User: The target is an alpha/beta hydrolase from Pseudomonadota.

Target sequence: MPNSVGHHWLLLRGLCRETAHWGSFPDLLQLSYPEATISSIDLPGTGRYYQGQSPDSIEAITAEVRGQALAAGLLAQPVTVLALSMGAMVAWEWLQRHPQEIAAAALVNTSFAGLSPFYRRMRWQSYRQFLGLLLERDLYKRELAIIKLVSNREDHYLETAKAWTAIQQIRPISLSNCLNQLKAAAQYVPVNRKPEAGLLILNGRGDRLVAPVCSEAIHHKWQIDISKHTWAGHDLCLDDGAWVANRLKHWTNQLSF

Starting nanobody, numbered sequentially along the chain: EVQLVESGGRLVRTGGSLRLSCAASGFTFSIRIMGWFRQAPGKEREVVAAILWSGDVTWHADFVKGRFTISRDNAKNTVYLQMNSLKPEDTAVYYCAAAVKGRGILDPEGWDYWGQGTQVTVSS

Computed backbone of the complex, before any changes:
């Protein structure tokens, strides 16, 4: 059978972010998979596509992401997906519609409607921070507030805020597109069937945006293996990319048997 | 453009140690991964070690694990290869390389910039 698991990676980012927000994580992953190709795709309304309009459903977003992957020649072999938050909803939907295209998927800090209530899918403790973001006109202060919400590596907040500010200066995501993505994520009820592909859940216990029990609910529903990080936040790959790569390496090695 | 200059290659005895340096200059903000290759006479270039440009994460080929260590000095834009317990089969021209695109690290064609090389000779 094909042993393509871990040879062609596709990274999917979450809500209101683009591929540049991965920072050095794709290069870190490359060192763990020396022979692999590592690709990232921007969701509609972000990154390369920031001037377009995002769909407001996961199904439509998935169709566009898949179309981009096809156009870029990324689906010549089944891919191994690493998907953060809303990106994991896209990966789940993709697996249901085109299971032959994804050999394995790692789902990071995600949630599904119908498995978890809305106040766990976006923790009520974060609501004040979100209101503050809407009122903050200074881009740097806004990006710093986002980092403080999604990351627990305080020693790197300022440096990361400078980098994320630069990203948004070049390709600013519109409020309209963020709201479309939020609506898509909020309304997505997954097909109630476990995909055949190899699956892994990575979960940060320090996630202050999405309650960690949301990933646990998915684990309990479909018995998908879960690895829990003791302190990392929502942006798990930013907080501890080495841990992520180590867990991915163990997981993909197991699937190759 | 990125320019890479290796230094530190010389003759050493079996069991000896040597440290290679690679200074990067020019358009260095584009670098993602730095690495060391070697090429023995009549053989193809092979990757020895690689390091993330941001500094902490490394990879080493199995044939050098435990003996060679790649490292980086953030302030000097310099990458090092500490070579311990040297063997005659380590005799080669050692090349510093930089990748600015994500095309895999094992194949030399995945690397975009190269130094001119520094000779390491390990005598019995």
């Amino acid at each position: 059978m094909p042993n393509s698991v871990g040879h062609h990676w596709l990274l999917l980012r979450g809500l209101c972010r683009e591929t540049a927000h991965w920072g050095s994580f794709p290069d870190l992953l490359q060192l763990s998979y020396p022979e692999a190709t590592i690709s990232s795709i921007d969701l509609p309304g972000t990154g390369r596509y920031y001037q377009g309009q995002s769909p407001d459903s996961i199904e439509a977003i998935t169709a566009e992401v898949r179309g981009q992957a096809l156009a870029a020649g990324l689906l010549a072999q089944p891919v191994t997906v690493l998907a953060l938050s809303m990106g994991a909803m896209v990966a789940w939907e993709w697996l249901q519609r085109h299971p032959q295209e994804i050999a394995a998927a790692a789902l990071v800090n995600t949630s599904f409607a119908g498995l978890s209530p809305f106040y766990r899918r976006m923790r009520w403790q974060s609501y004040r921070q979100f209101l503050g973001l809407l009122l903050e006109r200074d881009l740097y202060k806004r990006e710093l507030a986002i980092i403080k919400l999604v990351s627990n590596r305080e020693d790197h907040y300022l440096e990361t805020a400078k980098a994320w500010t630069a990203i948004q200066q070049i390709r600013p995501i519109s409020l309209s597109n963020c709201l479309n993505q939020l609506k898509a994520a909020a309304q997505y009820v997954p097909v109630n069937r476990k995909p055949e592909a190899g699956l892994l859940i990575l979960n940060g216990r320090g996630d202050r945006l999405v309650a960690p029990v949301c990933s646990e609910a998915i684990h309990h529903k479909w018995q998908i293996d879960i690895s829990k990080h003791t302190w990392a936040g929502h942006d798990l790959c930013l907080d501890d990319g080495a841990w992520v790569a180590n867990r991915l390496k163990h997981w993909t090695n197991q699937l190759s048997f | 453009e990125v320019q890479l200059v290796e230094s530190g290659g010389r003759l050493v005895r079996t069991g000896g140690s040597l440290r290679l340096s690679c200074a990067a200059s020019g358009f260095t903000f584009s670098i993602r991964i730095m690495g060391w290759f070697r090429q023995a006479p009549g053989k193809e270039r092979e990757v020895v070690a690689a390091i993330l440009w941001s500094g902490d994460v490394t990879w080493h080929a199995d044939f050098v694990k435990g003996r060679f260590t790649i490292s980086r000095d953030n302030a000097k834009n310099t990458v090092y290869l500490q070579m311990n317990s040297l063997k005659p089969e380590d005799t080669a021209v050692y090349y510093c390389a930089a990748a600015v695109k994500g095309r895999g690290i094992l194949d030399p064609e995945g690397w975009d910039y190269w130094g001119q090389g520094t000779q390491v000779t390990v005598s019995s």

All structures and binding outcomes here are computed predictions, and none has been measured.

The first round makes p.Gly104Ile and p.Ile105Val in the binder's CDR3. Gly104's backbone hydrogen-bonds to target Gln30, while Ile105 rests against target Leu31 and Pro34 and bonds to the latter's backbone. Does predicted binding improve?

Reply: No, it declines sharply, and no reliable pose emerges. A branched side chain at 104 may disturb the close backbone approach, though either replacement could be responsible. The starting nanobody remains the working design.

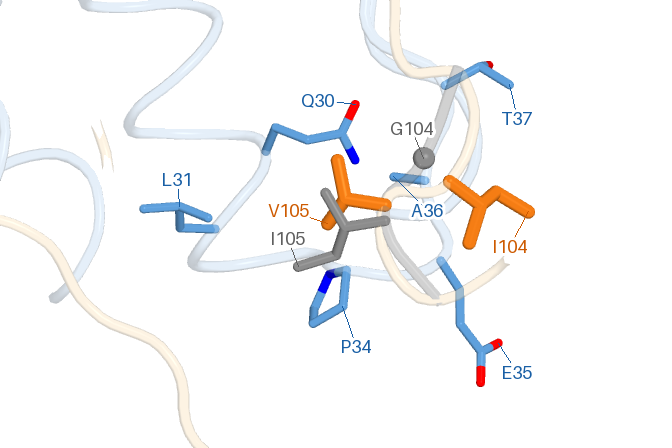
Replacements p.Gly104Ile and p.Ile105Val overlaid on the earlier pose, with old side chains gray, new ones orange and target residues, including Gln30, Leu31 and Pro34, blue. Dashes in these pictures mark polar contacts in a single prediction; a bond that most other predictions lack is treated as absent in the text.

User: Binder Leu52, in CDR2, touches target Asp27 and Leu28, and binder Leu106, in CDR3, touches target Pro34 and Glu35. Is p.Leu52Asn with p.Leu106Val harmful or helpful?

Reply: Helpful, the predictions say, so both are kept. Asn52 hydrogen-bonds to target Asp27, plausibly suiting that carboxylate better than leucine does, while Val106 keeps the same partners. Binder Ser54 gains a hydrogen bond to target Ser24, and binder Gly102 and Gly104 pair with the backbones of target Ile38 and Ala36, although binder Arg32 and Ile33 lose some packing. Neither replacement can be credited alone.

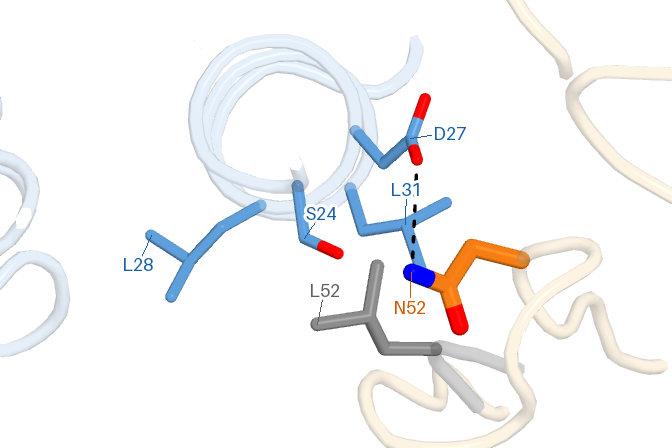
Replacement p.Leu52Asn beside target Ser24, Asp27, Leu28 and Leu31.

User: In CDR2, Ser54 has that bond to target Ser24, which binder Asp56 only grazes. Is p.Ser54Thr with p.Asp56Ser predicted to improve on the working design?

Reply: No, it is a large step backward, without a dependable pose. Threonine's extra methyl might hinder the hydrogen bond, or Asp56 might support the loop's shape, but the contacts leave this unsettled.

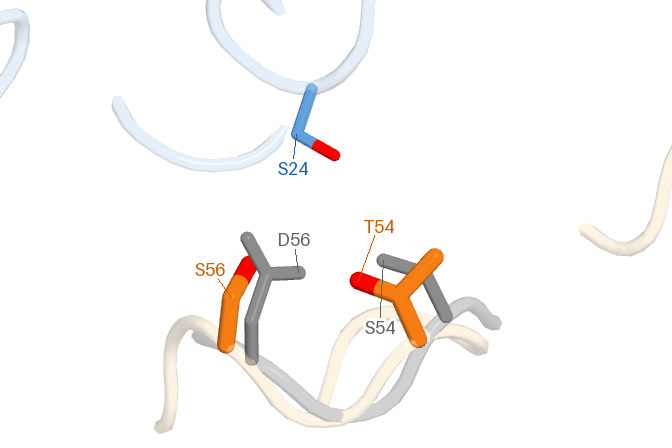
Replacements p.Ser54Thr and p.Asp56Ser overlaid on the earlier pose near target Ser24.

User: Next come p.Arg32Trp, p.Asp56Tyr and p.Gly102Ser. Arg32, in CDR1, forms a salt bridge with target Asp27, Asp56 brushes target Ser24, and Gly102 pairs with target Ile38. Does modelled binding improve?

Reply: No, it falls steeply, and the binder cannot be placed with confidence. Losing the salt bridge while adding two bulky rings is a plausible cause, though the three effects cannot be separated.

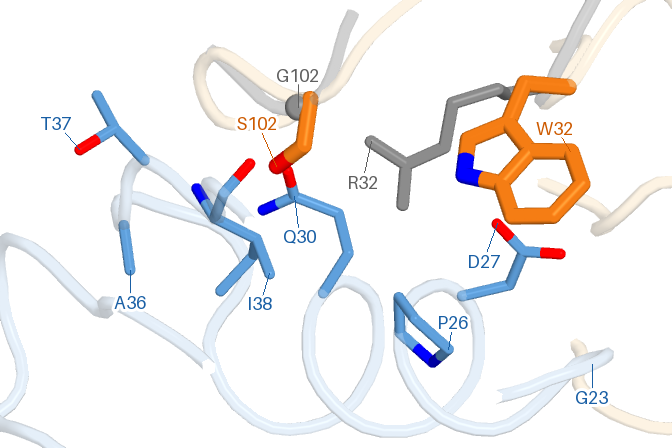
Replacements p.Arg32Trp and p.Gly102Ser overlaid on the earlier pose near target Asp27, Gln30 and Ile38.

User: In CDR2, Ala50 just reaches target Leu31, and Val57 lies against target Leu28 and Leu31. Is p.Ala50Arg with p.Val57Ile harmful or helpful?

Reply: Very harmful, by prediction, with no trustworthy pose. Arginine probably fits poorly beside these helical leucines, being long and charged, and isoleucine may add crowding.

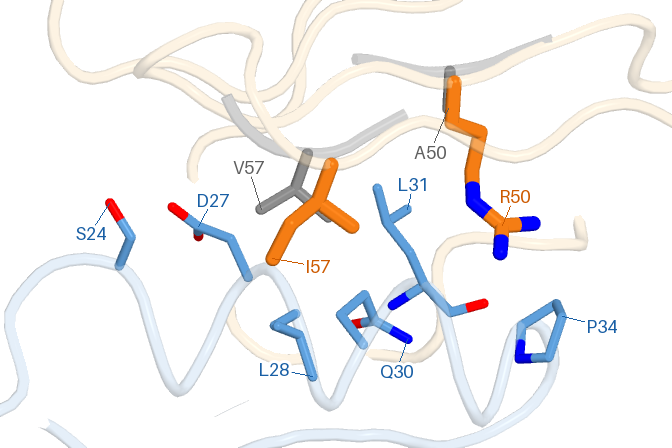
Replacements p.Ala50Arg and p.Val57Ile overlaid on the earlier pose near target Leu28 and Leu31.

User: Binder Trp59 covers target Leu31 and Pro34, and binder Val106 meets target Pro34 and Glu35. Is p.Trp59Glu with p.Val106Arg a predicted improvement?

Reply: No, a major setback, and the binding geometry is uncertain. Exchanging a broad aromatic ring for a carboxylate likely strips cover from the nonpolar patch, and any attraction between Arg106 and target Glu35 seems not to compensate.

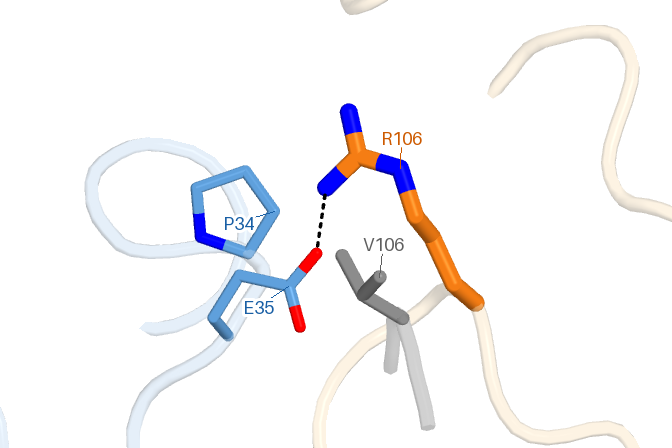
Replacement p.Val106Arg with target Pro34 and Glu35.

User: Binder Asn52 hydrogen-bonds to target Asp27, and binder Gly102 to target Ile38. Do p.Asn52Ala and p.Gly102Arg improve binding over the working design?

Reply: Yes, predicted binding improves, and both carry forward. Arg102 retains the backbone bond, leans on target Pro26 and Ile38, and forms a salt bridge with target Asp27. Ala52 only skims target Asp27 and Leu31. Binder Ile33 regains target Leu31 and binder Arg103's backbone bonds to target Gln30, while binder Ser54 loses its bond. The new charge pair may help, or the smaller alanine may let the binder settle better.

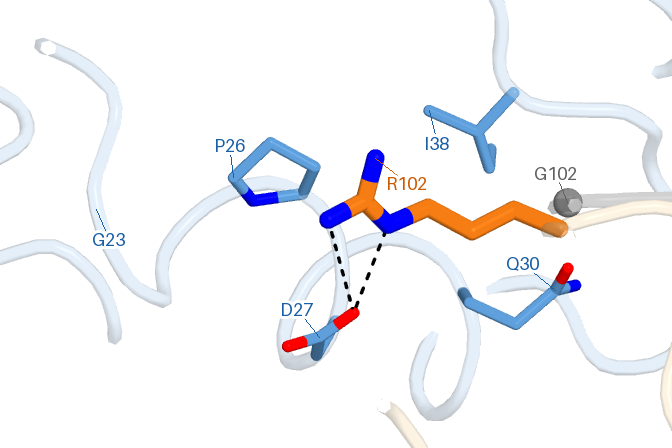
Replacement p.Gly102Arg beside target Pro26, Asp27 and Ile38.

User: Phe29, in CDR1, has no lasting target contact, and binder Val106 sits against target Pro34 and Glu35. Is p.Phe29Ser with p.Val106Leu harmful or helpful?

Reply: Neither, as modelled, so the working design stands. Ser29 also makes no stable contact, and Leu106 touches the same pair, suggesting that either aliphatic residue serves there. Contacts from binder Arg103 to target Gln30 and binder Ile105 to target Leu31 disappear at little apparent cost.

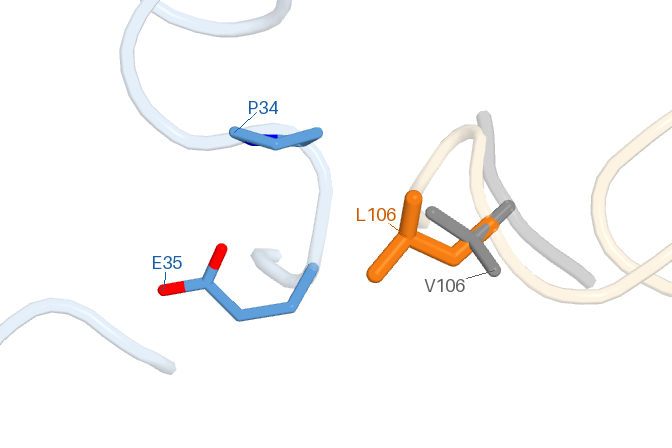
Replacement p.Val106Leu beside target Pro34 and Glu35.

User: Binder Arg102 engages target Pro26, Asp27 and Ile38, while binder Gly104's backbone bonds to target Gln30 and Ala36. Is p.Arg102Leu with p.Gly104Gln expected to be an improvement?

Reply: No, a long step backward. Leu102 touches target Pro26, Asp27 and Gln30 but lacks the salt bridge and backbone bond. Gln104 trades glycine's bonds for one to the backbone of target Glu35, and binder Arg103 and Ile105 each lose a contact. The loop appears to slip out of its backbone pairing.

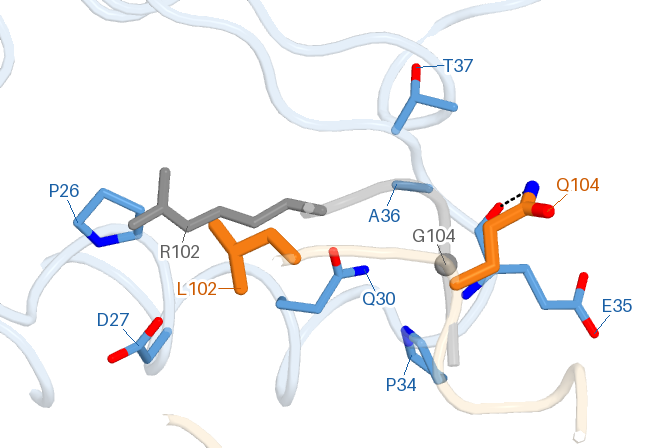
Replacements p.Arg102Leu and p.Gly104Gln among target Pro26, Asp27, Gln30 and Glu35.

User: What about p.Ile33Leu with p.Gly104Val? Ile33, in CDR1, contacts target Gln30 and Leu31, and Gly104 bonds to target Gln30 and Ala36. Is computed binding stronger?

Reply: No, it is much weaker. Leu33 meets target Asp27 and Leu31, while Val104 lies against target Glu35 and Thr37 without glycine's bonds. Binder Arg102 and Arg103 lose backbone bonds too. Every variant replacing Gly104 fares badly, suggesting that a side chain obstructs the pairing, although each carries a second replacement.

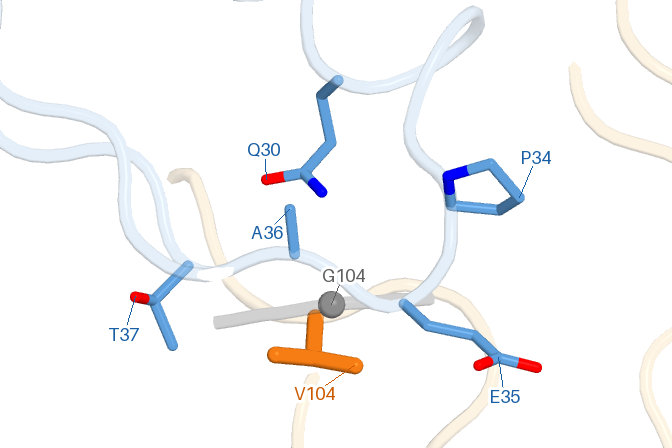
Replacement p.Gly104Val near target Gln30, Glu35, Ala36 and Thr37.

User: Binder Arg32 touches target Asp27, binder Ile33 meets target Gln30 and Leu31, and binder Val106 meets target Pro34 and Glu35. Are p.Arg32Asp, p.Ile33Lys and p.Val106Phe together harmful or helpful?

Reply: Severely harmful, in the prediction. Asp32 puts a negative charge near target Asp27, Lys33 finds no consistent partner, and Phe106 keeps valine's neighbours. Binder Ala52 and Val57 gain packing against target Asp27, but CDR3 loses bonds to target Gln30. Charge repulsion and lost nonpolar contact probably both contribute.

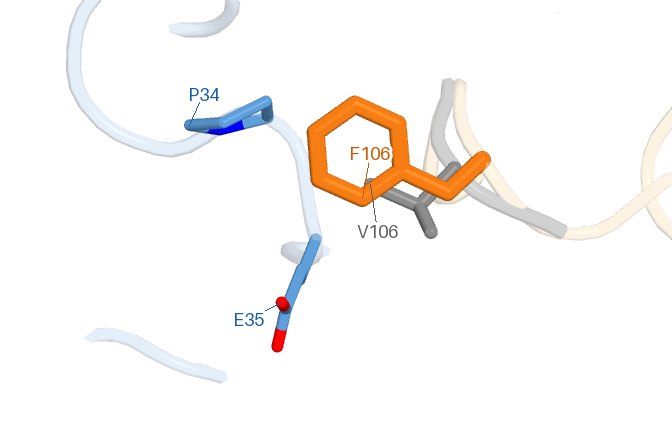
Replacement p.Val106Phe beside target Pro34 and Glu35.

User: Binder Ala52 lightly contacts target Asp27 and Leu31, and binder Val57 rests on target Leu28 and Leu31. Is p.Ala52Arg with p.Val57Thr predicted to beat the working design?

Reply: No, it falls far behind and yields no convincing pose. Threonine is close to valine in shape, so the likelier problem is arginine crowding the target helix.

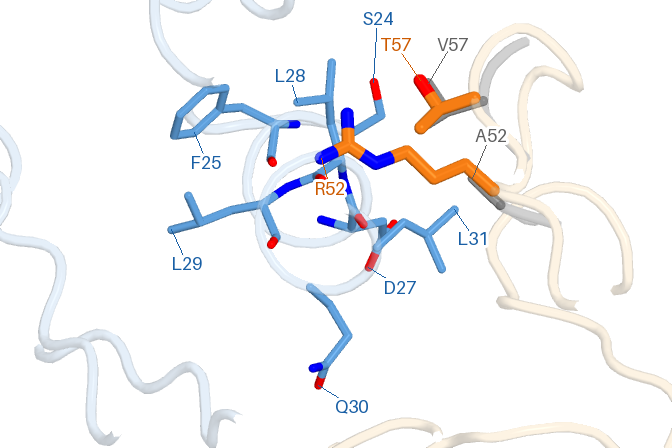
Replacements p.Ala52Arg and p.Val57Thr overlaid on the earlier pose near target Asp27, Leu28 and Leu31.

User: With binder Arg32 against target Asp27 and binder Val106 against target Pro34 and Glu35, do p.Arg32Gln and p.Val106Tyr improve binding?

Reply: No, predicted binding declines. Gln32 scarcely reaches target Asp27, while Tyr106 keeps both partners. Removing the positive charge near that aspartate may explain it, though a cost from tyrosine's bulk remains possible.

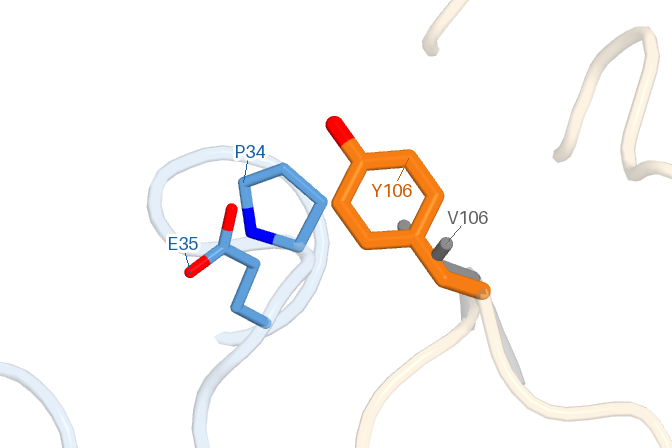
Replacement p.Val106Tyr beside target Pro34 and Glu35.

User: Binder Arg32 contacts target Asp27, binder Ser54 grazes target Ser24, and binder Arg103's backbone bonds to target Gln30. Is combining p.Arg32Lys, p.Ser54Arg and p.Arg103Tyr harmful or helpful?

Reply: Neither, by prediction, so none is kept. Lys32 and Arg54 only brush those same partners, while Tyr103 preserves the backbone bond and adds contact with target Thr37. Keeping a positive charge at 32 may be enough, and the bond at 103 seems not to need arginine.

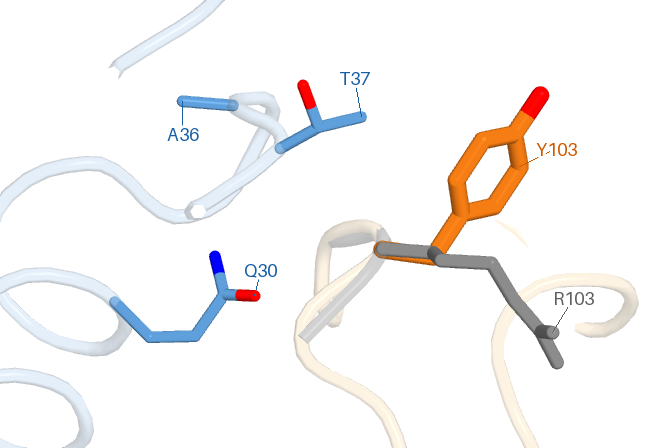
Replacement p.Arg103Tyr near target Gln30, Ala36 and Thr37.

User: Binder Val57 touches target Leu28 and Leu31, binder Lys101 has no regular contact, and binder Arg102 engages target Pro26, Asp27 and Ile38. Are p.Val57Thr, p.Lys101Gly and p.Arg102Gly a predicted improvement?

Reply: Yes, an improvement, and all three join the working design. Thr57 keeps both leucine contacts, and Gly101 just reaches target Gln30. Gly102 gives up the salt bridge and packing, but its backbone holds target Ile38 and adds a bond to target Gln30. Binder Ile33 loses target Leu31. The glycines may let CDR3 lie more comfortably along the target, though no replacement is tested alone.

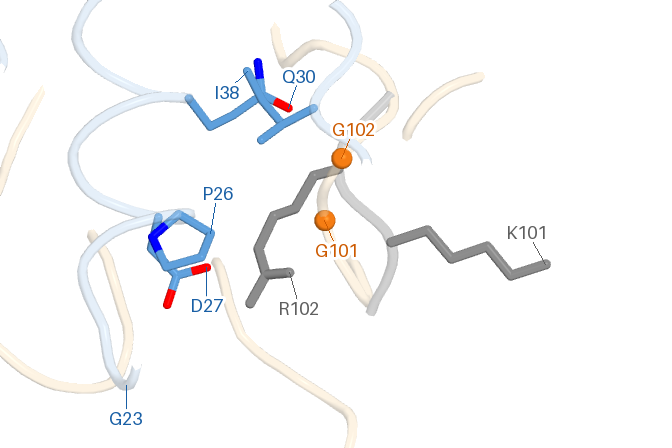
Replacements p.Lys101Gly and p.Arg102Gly near target Pro26, Asp27, Gln30 and Ile38.

User: Which design ranks highest overall?

Reply: This one: EVQLVESGGRLVRTGGSLRLSCAASGFTFSIRIMGWFRQAPGKEREVVAAIAWSGDTTWHADFVKGRFTISRDNAKNTVYLQMNSLKPEDTAVYYCAAAVGGRGIVDPEGWDYWGQGTQVTVSS

It differs from the start by p.Leu52Ala, p.Val57Thr, p.Lys101Gly and p.Leu106Val. Its predicted binding is far better, and its interface is modelled with confidence.

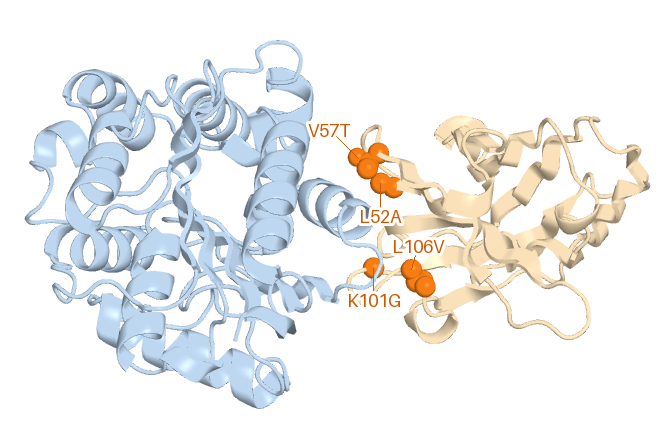
The whole final complex, with the target pale blue, the binder pale orange and side chains differing from the start as orange spheres.

User: What does this target want from a binder?

Reply: The predictions favor a CDR3 whose backbone, from 102 to 105, hydrogen-bonds to target Gln30, Pro34, Ala36 and Ile38. Glycine appears important at 104, whereas 102 accommodates glycine or arginine. They also favor nonpolar cover for target Leu31 and Pro34 from binder Trp59 and Ile105, supported by binder Ile33, valine or threonine at 57, and valine or leucine at 106. Near target Asp27, they prefer a positive residue at binder position 32 and a small one at 52.

They argue against a side chain at binder position 104, arginine at 50 or 52, acidic residues at 32 or 59, and perhaps replacing Asp56. Since every round combines replacements, these preferences remain inferences.